# Mutating a nanobody against a pyridoxamine 5'-phosphate oxidase domain

The nanobody covered a surface of strands, loops and short helical stretches, where methionines and phenylalanines lay beside arginine and lysine. That surface belonged to a pyridoxamine 5'-phosphate oxidase N-terminal domain-containing protein from Candidatus Omnitrophota. All structures and binding effects described here were computed, and none was measured.

Target sequence: MIFEAGMGYLATCDADQPRVRAMMPVMGDDGRLLAATFPATKKIGQIAKNPKVEVCFVDRKLSHCRIEGKASVSQEQALKEELWNKQMMLRQFFSGPEDPAFILIVIVPSRISLMNIGDKGYTEVPLA

Starting nanobody: QVQLVESGGGLVQAGGSLRLSCAASGFTFDGRVVHWYRQAPGKEREWVAAINVDDGYTHYADSVKGRFTISRDNAKNTVYLQMNSLKPEDTAVYYCNVNAGGDDIFGPSYWGQGTQVTVSS

Predicted starting complex, target first:
Amino acid sequence: MIFEAGMGYLATCDADQPRVRAMMPVMGDDGRLLAATFPATKKIGQIAKNPKVEVCFVDRKLSHCRIEGKASVSQEQALKEELWNKQMMLRQFFSGPEDPAFILIVIVPSRISLMNIGDKGYTEVPLA
Amino acid sequence: QVQLVESGGGLVQAGGSLRLSCAASGFTFDGRVVHWYRQAPGKEREWVAAINVDDGYTHYADSVKGRFTISRDNAKNTVYLQMNSLKPEDTAVYYCNVNAGGDDIFGPSYWGQGTQVTVSS
């Protein structure tokens, strides 16, 4: 599905300037998005000042999903272990789920919109 | 050619201080996050501290918070690690690392050759 593309683009607010970057978020077991980042990156300070974010996933068939939500920065070990087990690419960047350089971003969705190629428009996905 | 060179390591008594330097050549630190890592004999490499060169934002591992200070001198294309109140468990080879891409997790990663820090009791 769209989340299986492995790449998501996270938008944050730098005051009134939108910023965006590639990330590898996954949907966690409780419906929150989990993504890894490094310490001292600008997105961490941006999220601390304004937690409003949006993530866009696009697959190779140009179907896409937009997820509005609020982000927070976390080091919660259980969530880091969940992400570690769901996103194998993290092994390229971190030594393990206990790596203190592994900073977790947790996104609580408020709205999910889905568009497949050929659809008449976006469909809102019900939140659980 | 991209190169990171650490210096300033040495032997110091417990409670003492050292200042490490990481100088870059072949590129500038602009737009990047610079990290210090360390590796004790027989142990895995562990992250120590990071600084965003553009705004000076810093982040520290709990084991060094309050004792170590990371800083930058952009004119010299150099990052420093001031290590105070050193303990024998701080004994390690200290490595400088640059993650590429600024606010991105993708891109090349560069490592220095390391500088030895030995803290005697």

Residues were numbered sequentially along each chain, not by an antibody scheme. Every mutation was made in the binder, on the running best, which at first was the starting design.

## p.Asn52Phe, p.Tyr57His, p.Asp103Tyr and p.Phe106Trp

Against the running best, this mutant was predicted to bind far more weakly. It could not be placed reliably on the target, so its new contacts were unknown. Binder Asn52 had hydrogen-bonded to the backbone of target Ala40, and binder Asp103 had formed salt bridges with target Arg21 and Lys43. Aromatic replacements plausibly sacrificed both roles.

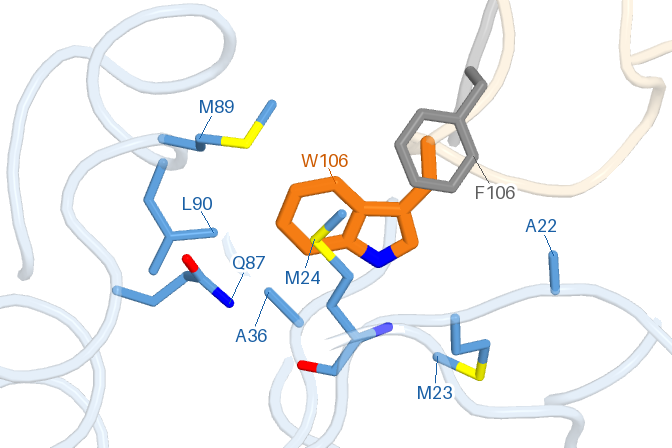
p.Phe106Trp near target Ala22, Met23 and Met24, with the old side chain gray, the new one orange and target residues blue. The close-ups each come from a single predicted structure, whose polar contacts are dashed; the text goes by what most predictions agree on, which may be fewer bonds.

## p.Asn52Trp, p.Tyr57Ile, p.Asp103Ser and p.Phe106Val

The mutant bound much worse in the model, and its position was uncertain. Serine removed the charge at binder position 103. Valine was probably too short to replace binder Phe106 in CDR3, which had rested against target Met7, Ala22, Met24 and Phe93.

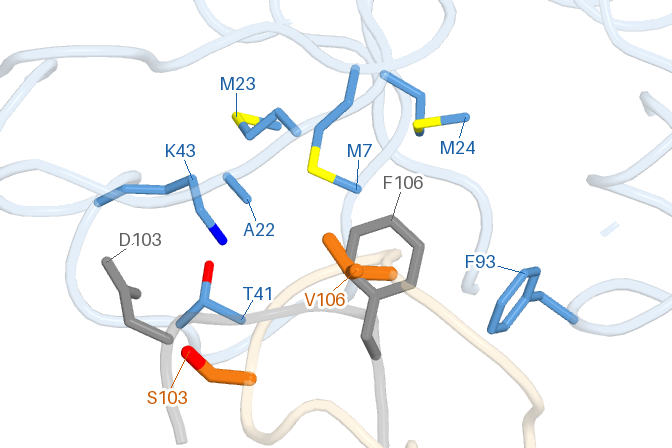
p.Asp103Ser and p.Phe106Val with target Met7, Met24, Lys43 and Phe93.

## p.Val33Phe and p.Tyr57Ser

Introducing this pair sharply decreased predicted affinity. No dependable binding arrangement emerged. Binder Val33 in CDR1 and Tyr57 in CDR2 had both touched target Ala40, so enlarging one and shrinking the other may have spoiled the fit around that loop.

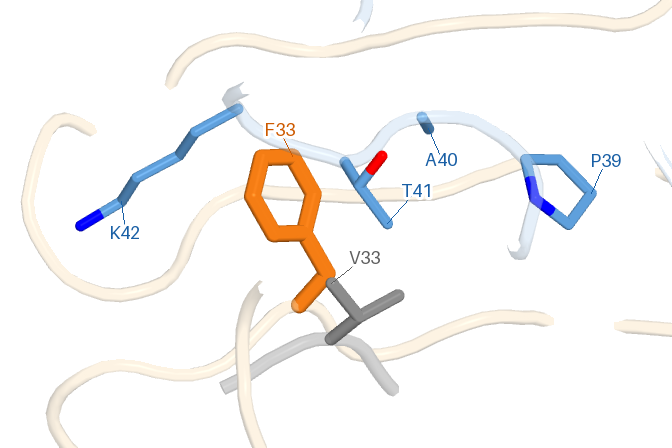
p.Val33Phe beside target Pro39, Ala40 and Thr41.

## p.Asp54Gly, p.Asp103Pro and p.Ile105Leu

The predicted outcome was a large loss, and the complex could not be modelled with confidence. Binder Asp54 had paired with target Lys42, and binder Asp103 with target Arg21 and Lys43. Removing both carboxylates from a positively charged patch was the likely cost, though leucine could also have fitted differently from binder Ile105 against target Met24 and Phe38.

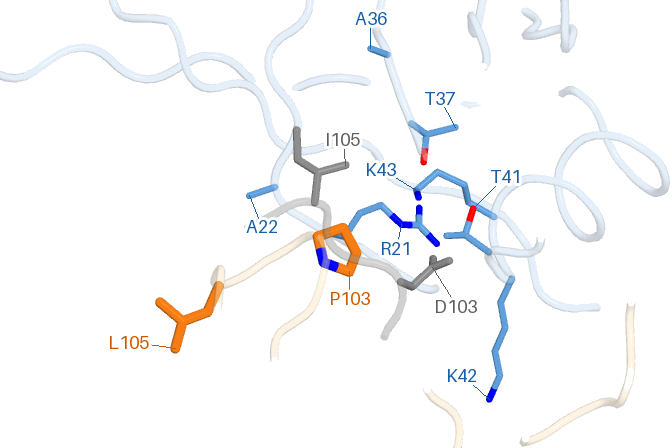
p.Asp103Pro and p.Ile105Leu, overlaid on the earlier design's pose, near target Arg21, Ala22 and Lys43.

## p.Tyr57Phe and p.Asn99Arg

Computed affinity turned out higher, and this mutant became the running best. Without the hydroxyl, binder Phe57 kept its contact with target Ala40 and added Ile44. Binder Asn99 had only grazed target Phe38, whereas Arg99 lay against Phe38 and Phe93, as its long chain and flat guanidinium group allowed. Binder His59 also gained a hydrogen bond to the backbone of target Ala40. Either mutation could have driven the gain.

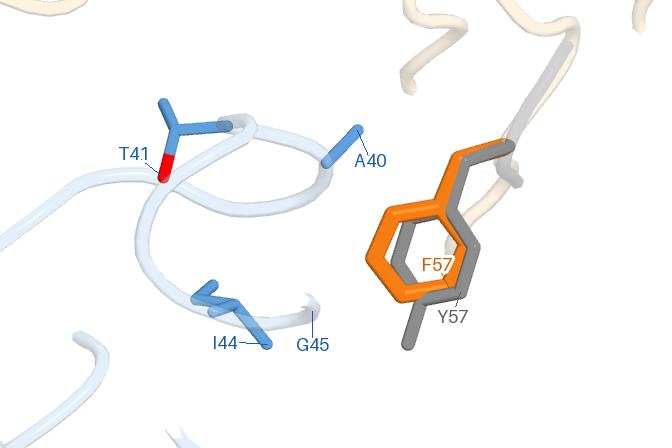
p.Tyr57Phe beside target Ala40 and Ile44.

## p.Val33Thr and p.Ile51Pro

This mutant was expected to bind the target far worse. The more polar binder Thr33 lost valine's contacts with target Ala40 and Thr41. Binder position 51 remained marginal to the interface, but neighboring Asn52 lost its hydrogen bond to target Ala40, suggesting that proline had distorted CDR2.

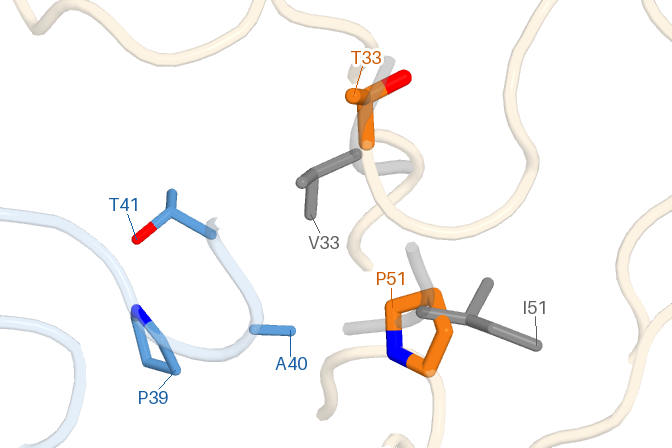
p.Val33Thr and p.Ile51Pro near target Pro39, Ala40 and Thr41.

## p.Ile51Leu, p.Asp54His, p.Asp104Val and p.Gly107Gln

Compared with the running best, the modelled binding was weaker. Binder His54 still touched target Lys42 but lacked aspartate's salt bridge, and binder Ile105 lost contact with target Met24. The other mutated positions had little target contact before or after, leaving the missing charge pair as a plausible cause.

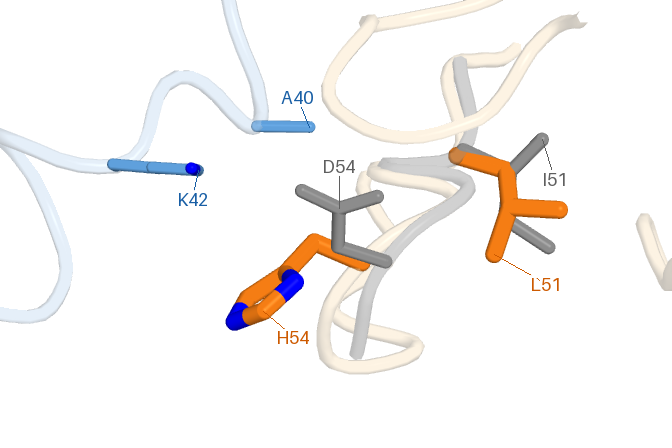
p.Asp54His and p.Ile51Leu with target Ala40 and Lys42.

## p.His59Lys, p.Arg99Gly, p.Asp103Val and p.Asp104Ser

The mutant was predicted to bind much worse, and no trustworthy placement was found. It gave up binder His59's hydrogen bond, Arg99's contacts with the target phenylalanines and Asp103's salt bridges. Adding lysine while removing aspartates probably also suited the basic surface poorly.

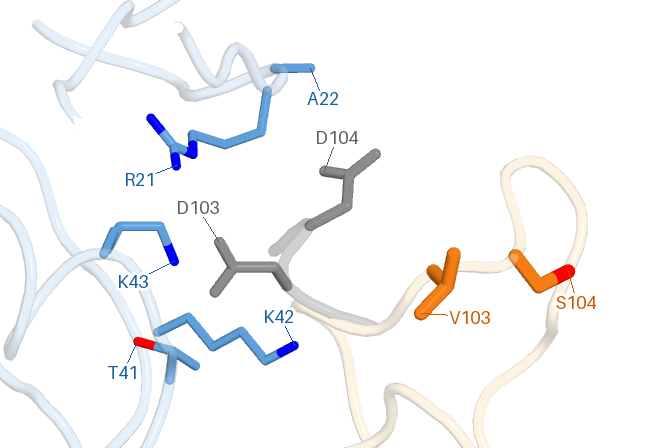
p.Asp103Val and p.Asp104Ser, superimposed on the earlier design's pose, near target Arg21, Lys42 and Lys43.

## p.Asp104Glu and p.Ile105Phe

Introducing these mutations left predicted affinity about unchanged, and neither was kept. The longer binder Glu104 reached target Arg21 and Lys43, but binder Asp103 lost its salt bridges to those same residues. Binder Phe105 only skimmed target Phe38, where isoleucine had contacted Met24, Ala36, Phe38 and Phe93, while binder Phe106 picked up target Ala36 and Phe38. Contacts had apparently just changed hands.

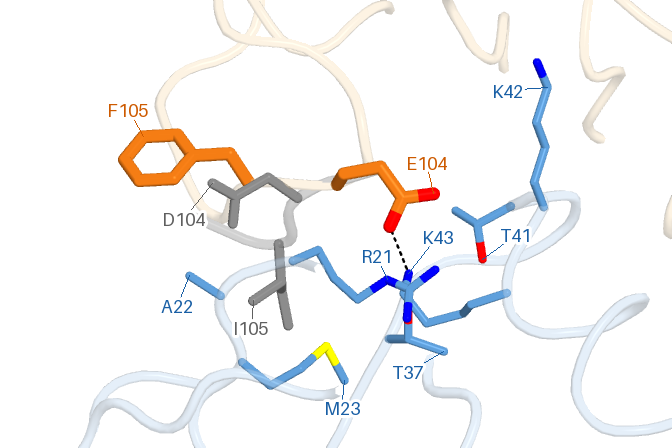
p.Ile105Phe and p.Asp104Glu near target Arg21, Thr37 and Lys43.

## p.Ala100Pro, p.Gly102Asp and p.Asp104Glu

The computed outcome was a gain, and all three mutations were carried forward. Where glycine had made no lasting contact, binder Asp102 took over Asp103's salt bridges to target Arg21 and Lys43. Binder Glu104, previously a peripheral aspartate, also paired with target Lys43 and hydrogen-bonded to Thr37 and the Phe38 backbone. This time the acidic network had grown. Binder Pro100 stayed clear of the target but may have stiffened CDR3.

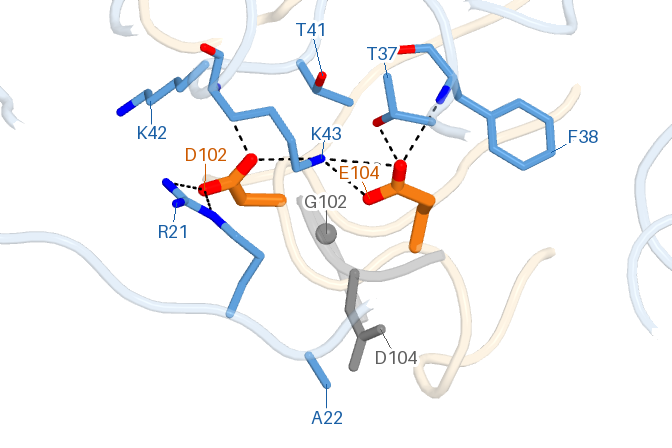
p.Asp104Glu and p.Gly102Asp with target Arg21, Thr37, Phe38 and Lys43.

## p.Val33Pro, p.Asn52Pro and p.Glu104Thr

Predicted affinity came out far lower. Both prolines still touched target Ala40, but binder Pro52 could not donate asparagine's hydrogen bond. Short, neutral binder Thr104 lost glutamate's hydrogen bonds and salt bridge, and binder Asp54 parted from target Lys42. New salt bridges from binder Asp102 and Asp103 evidently did not compensate.

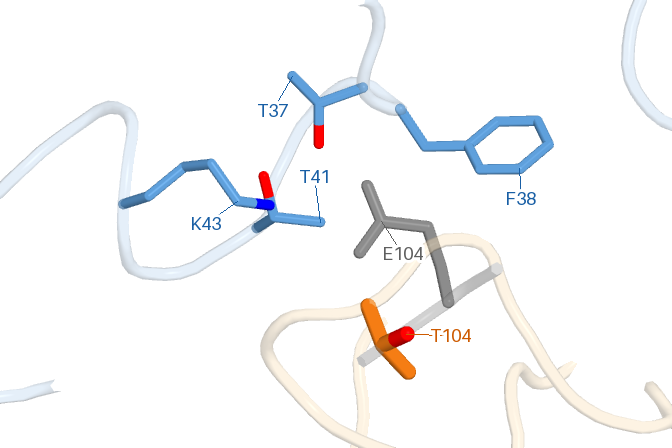
p.Glu104Thr beside target Thr37, Phe38 and Lys43.

## p.Asp102Tyr and p.Glu104Trp

This mutant was expected to bind worse. Binder Tyr102 made no persistent contact, and Trp104 merely leaned on target Ala22. The aspartate's and glutamate's salt bridges and hydrogen bonds were gone, suggesting that aromatic bulk was a poor substitute for negative charge near target Arg21 and Lys43.

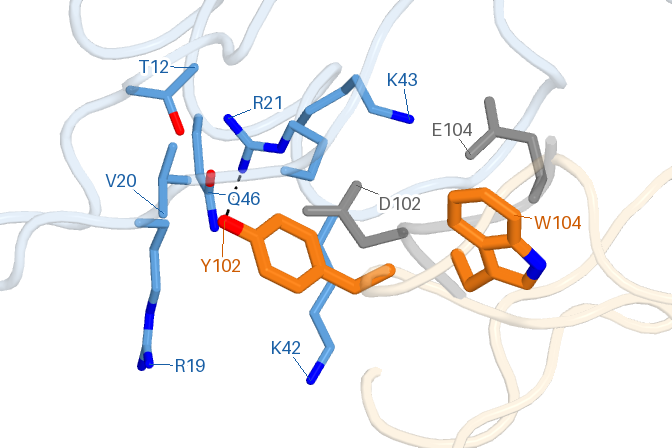
p.Asp102Tyr and p.Glu104Trp near target Arg21, Lys42 and Lys43.

## p.Asp30Ser, p.Gly101Asn, p.Ile105Phe and p.Gly107Phe

The modelled mutant bound tighter and replaced the running best. Binder Ile105 had been touching target Met24 and Phe93, and Phe105 extended this to Ala36, Thr37, Phe38 and Phe94. The same mutation had made little contact earlier, so its fit probably depended on the surrounding loop. Binder Asn101 hydrogen-bonded to the backbone of target Lys42, which glycine had only brushed. Binder Ser30 and Phe107 made no consistent contact, and no mutation's share was isolated.

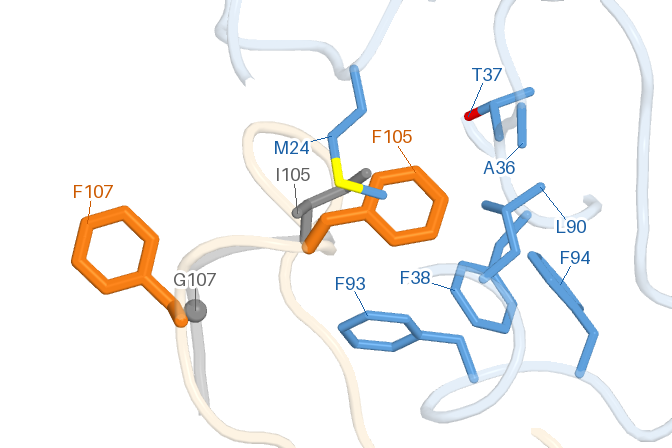
p.Ile105Phe and p.Gly107Phe with target Met24, Phe38, Phe93 and Phe94.

## p.Asp103Glu, p.Phe105Ile and p.Phe106Trp

The mutant bound the target worse by prediction. Binder Glu103 lost aspartate's hydrogen bond to the backbone of target Ala22, and Ile105 no longer reached target Met24. Binder Trp106 added target Met89 and Phe93, but binder Glu104 lost its hydrogen bonds to target Thr37 and Phe38. The extra hydrophobic contact apparently did not repay the polar losses.

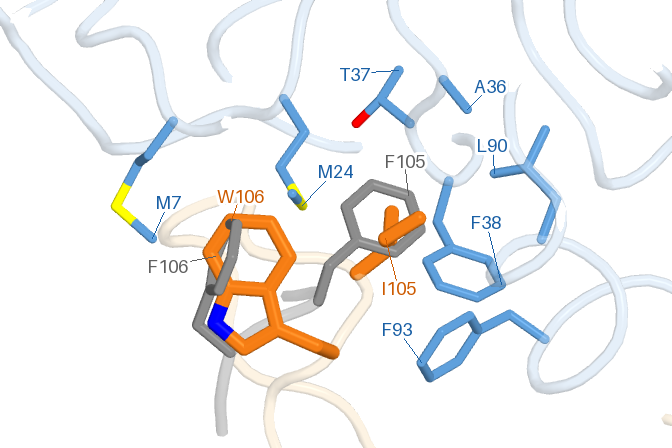
p.Phe105Ile and p.Phe106Trp with target Met7, Met24, Phe38 and Phe93.

## p.Asp102Gly and p.Phe105Ile

Introducing this pair greatly decreased computed affinity. Binder Gly102 lost the salt bridges to target Arg21 and Lys43, and Ile105 kept only target Phe38 from phenylalanine's broad patch. The preceding mutant also carried Ile105 and fell less, which hinted that the missing aspartate mattered, although its other mutations clouded the comparison.

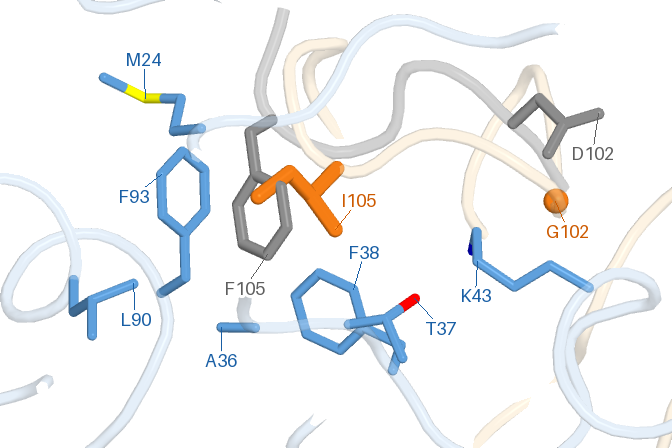
p.Phe105Ile and p.Asp102Gly with target Met24, Phe38, Lys43 and Phe93.

## p.Arg99Ile and p.Asn101Gly

The predicted outcome was a heavy loss. Binder Ile99 still touched target Phe38, as arginine had. Binder Gly101 lost asparagine's packing against target Lys42 but hydrogen-bonded to its backbone through the main chain. These modest contact changes did not explain so large a drop.

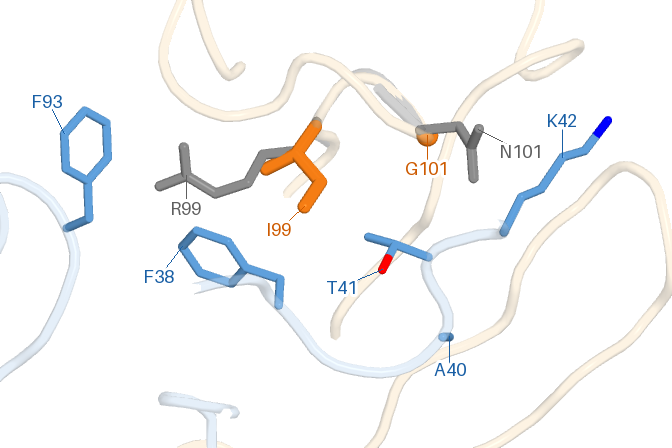
p.Asn101Gly and p.Arg99Ile near target Phe38, Lys42 and Phe93.

## p.Asn52Ala, p.Asp103Thr, p.Phe105Tyr and p.Phe106Leu

Modelled affinity turned out lower. Binder Ala52 and Thr103 lost the hydrogen bonds to the backbones of target Ala40 and Ala22, respectively. Binder Tyr105 gained one to the backbone of target Ala36 but left Phe38 and Phe94, while the smaller binder Leu106 no longer reached target Met23 or Met24. Binder Asp54's salt bridge also disappeared, so the cost was probably shared.

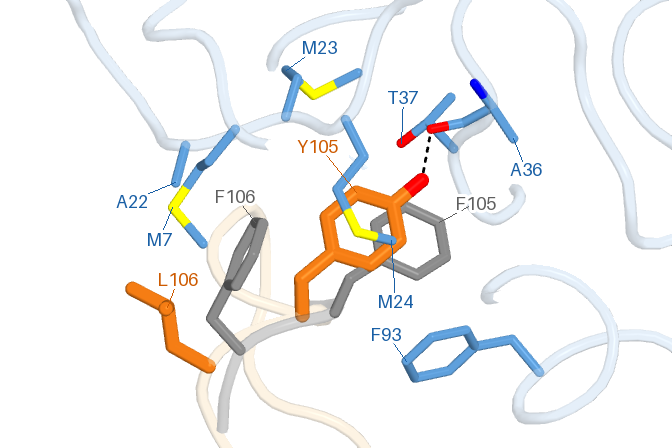
p.Phe105Tyr and p.Phe106Leu with target Met7, Met24, Ala36 and Phe93.

## The resulting design

The overall best carried p.Asp30Ser, p.Tyr57Phe, p.Asn99Arg, p.Ala100Pro, p.Gly101Asn, p.Gly102Asp, p.Asp104Glu, p.Ile105Phe and p.Gly107Phe. It was predicted to bind far better than the starting nanobody, with a confidently modelled interface.

Final sequence: QVQLVESGGGLVQAGGSLRLSCAASGFTFSGRVVHWYRQAPGKEREWVAAINVDDGFTHYADSVKGRFTISRDNAKNTVYLQMNSLKPEDTAVYYCNVRPNDDEFFFPSYWGQGTQVTVSS

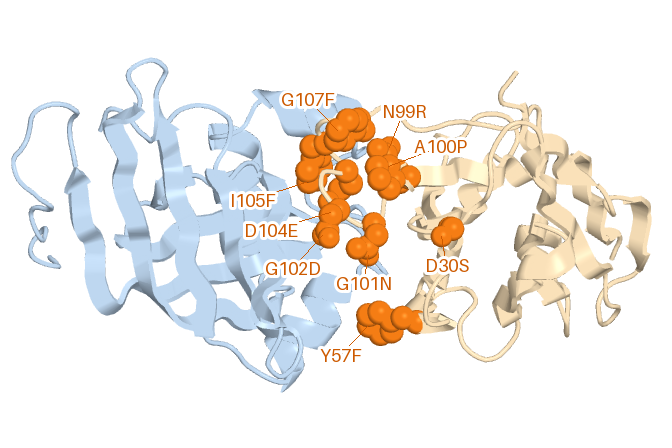
The final complex, with the target pale blue, the binder pale orange and side chains that differ from the start as orange spheres.

## What the predictions favored

Target Arg21, Lys42 and Lys43 called for carboxylates, supplied by binder Asp54, Asp102 and Glu104. The adjoining hydrophobic patch, including target Met7, Met24, Phe38 and Phe93, suited phenylalanines at binder positions 105 and 106, with Arg99 lying against target Phe38.

The target loop around Pro39 and Ala40 was held by nonpolar contacts from binder Val33, framework Trp47 and Phe57. Exposed target backbone favored hydrogen-bonding partners: binder Asn52 and His59 for Ala40, Asn101 for Lys42, and Asp103 for Ala22.

The predictions disfavored mutants that stripped acids from the basic patch, put prolines at binder positions 51 or 52, replaced Val33 or Asn52, or shrank the CDR3 phenylalanines. Because mutations always came in groups, these preferences remained inferences about side chains working together.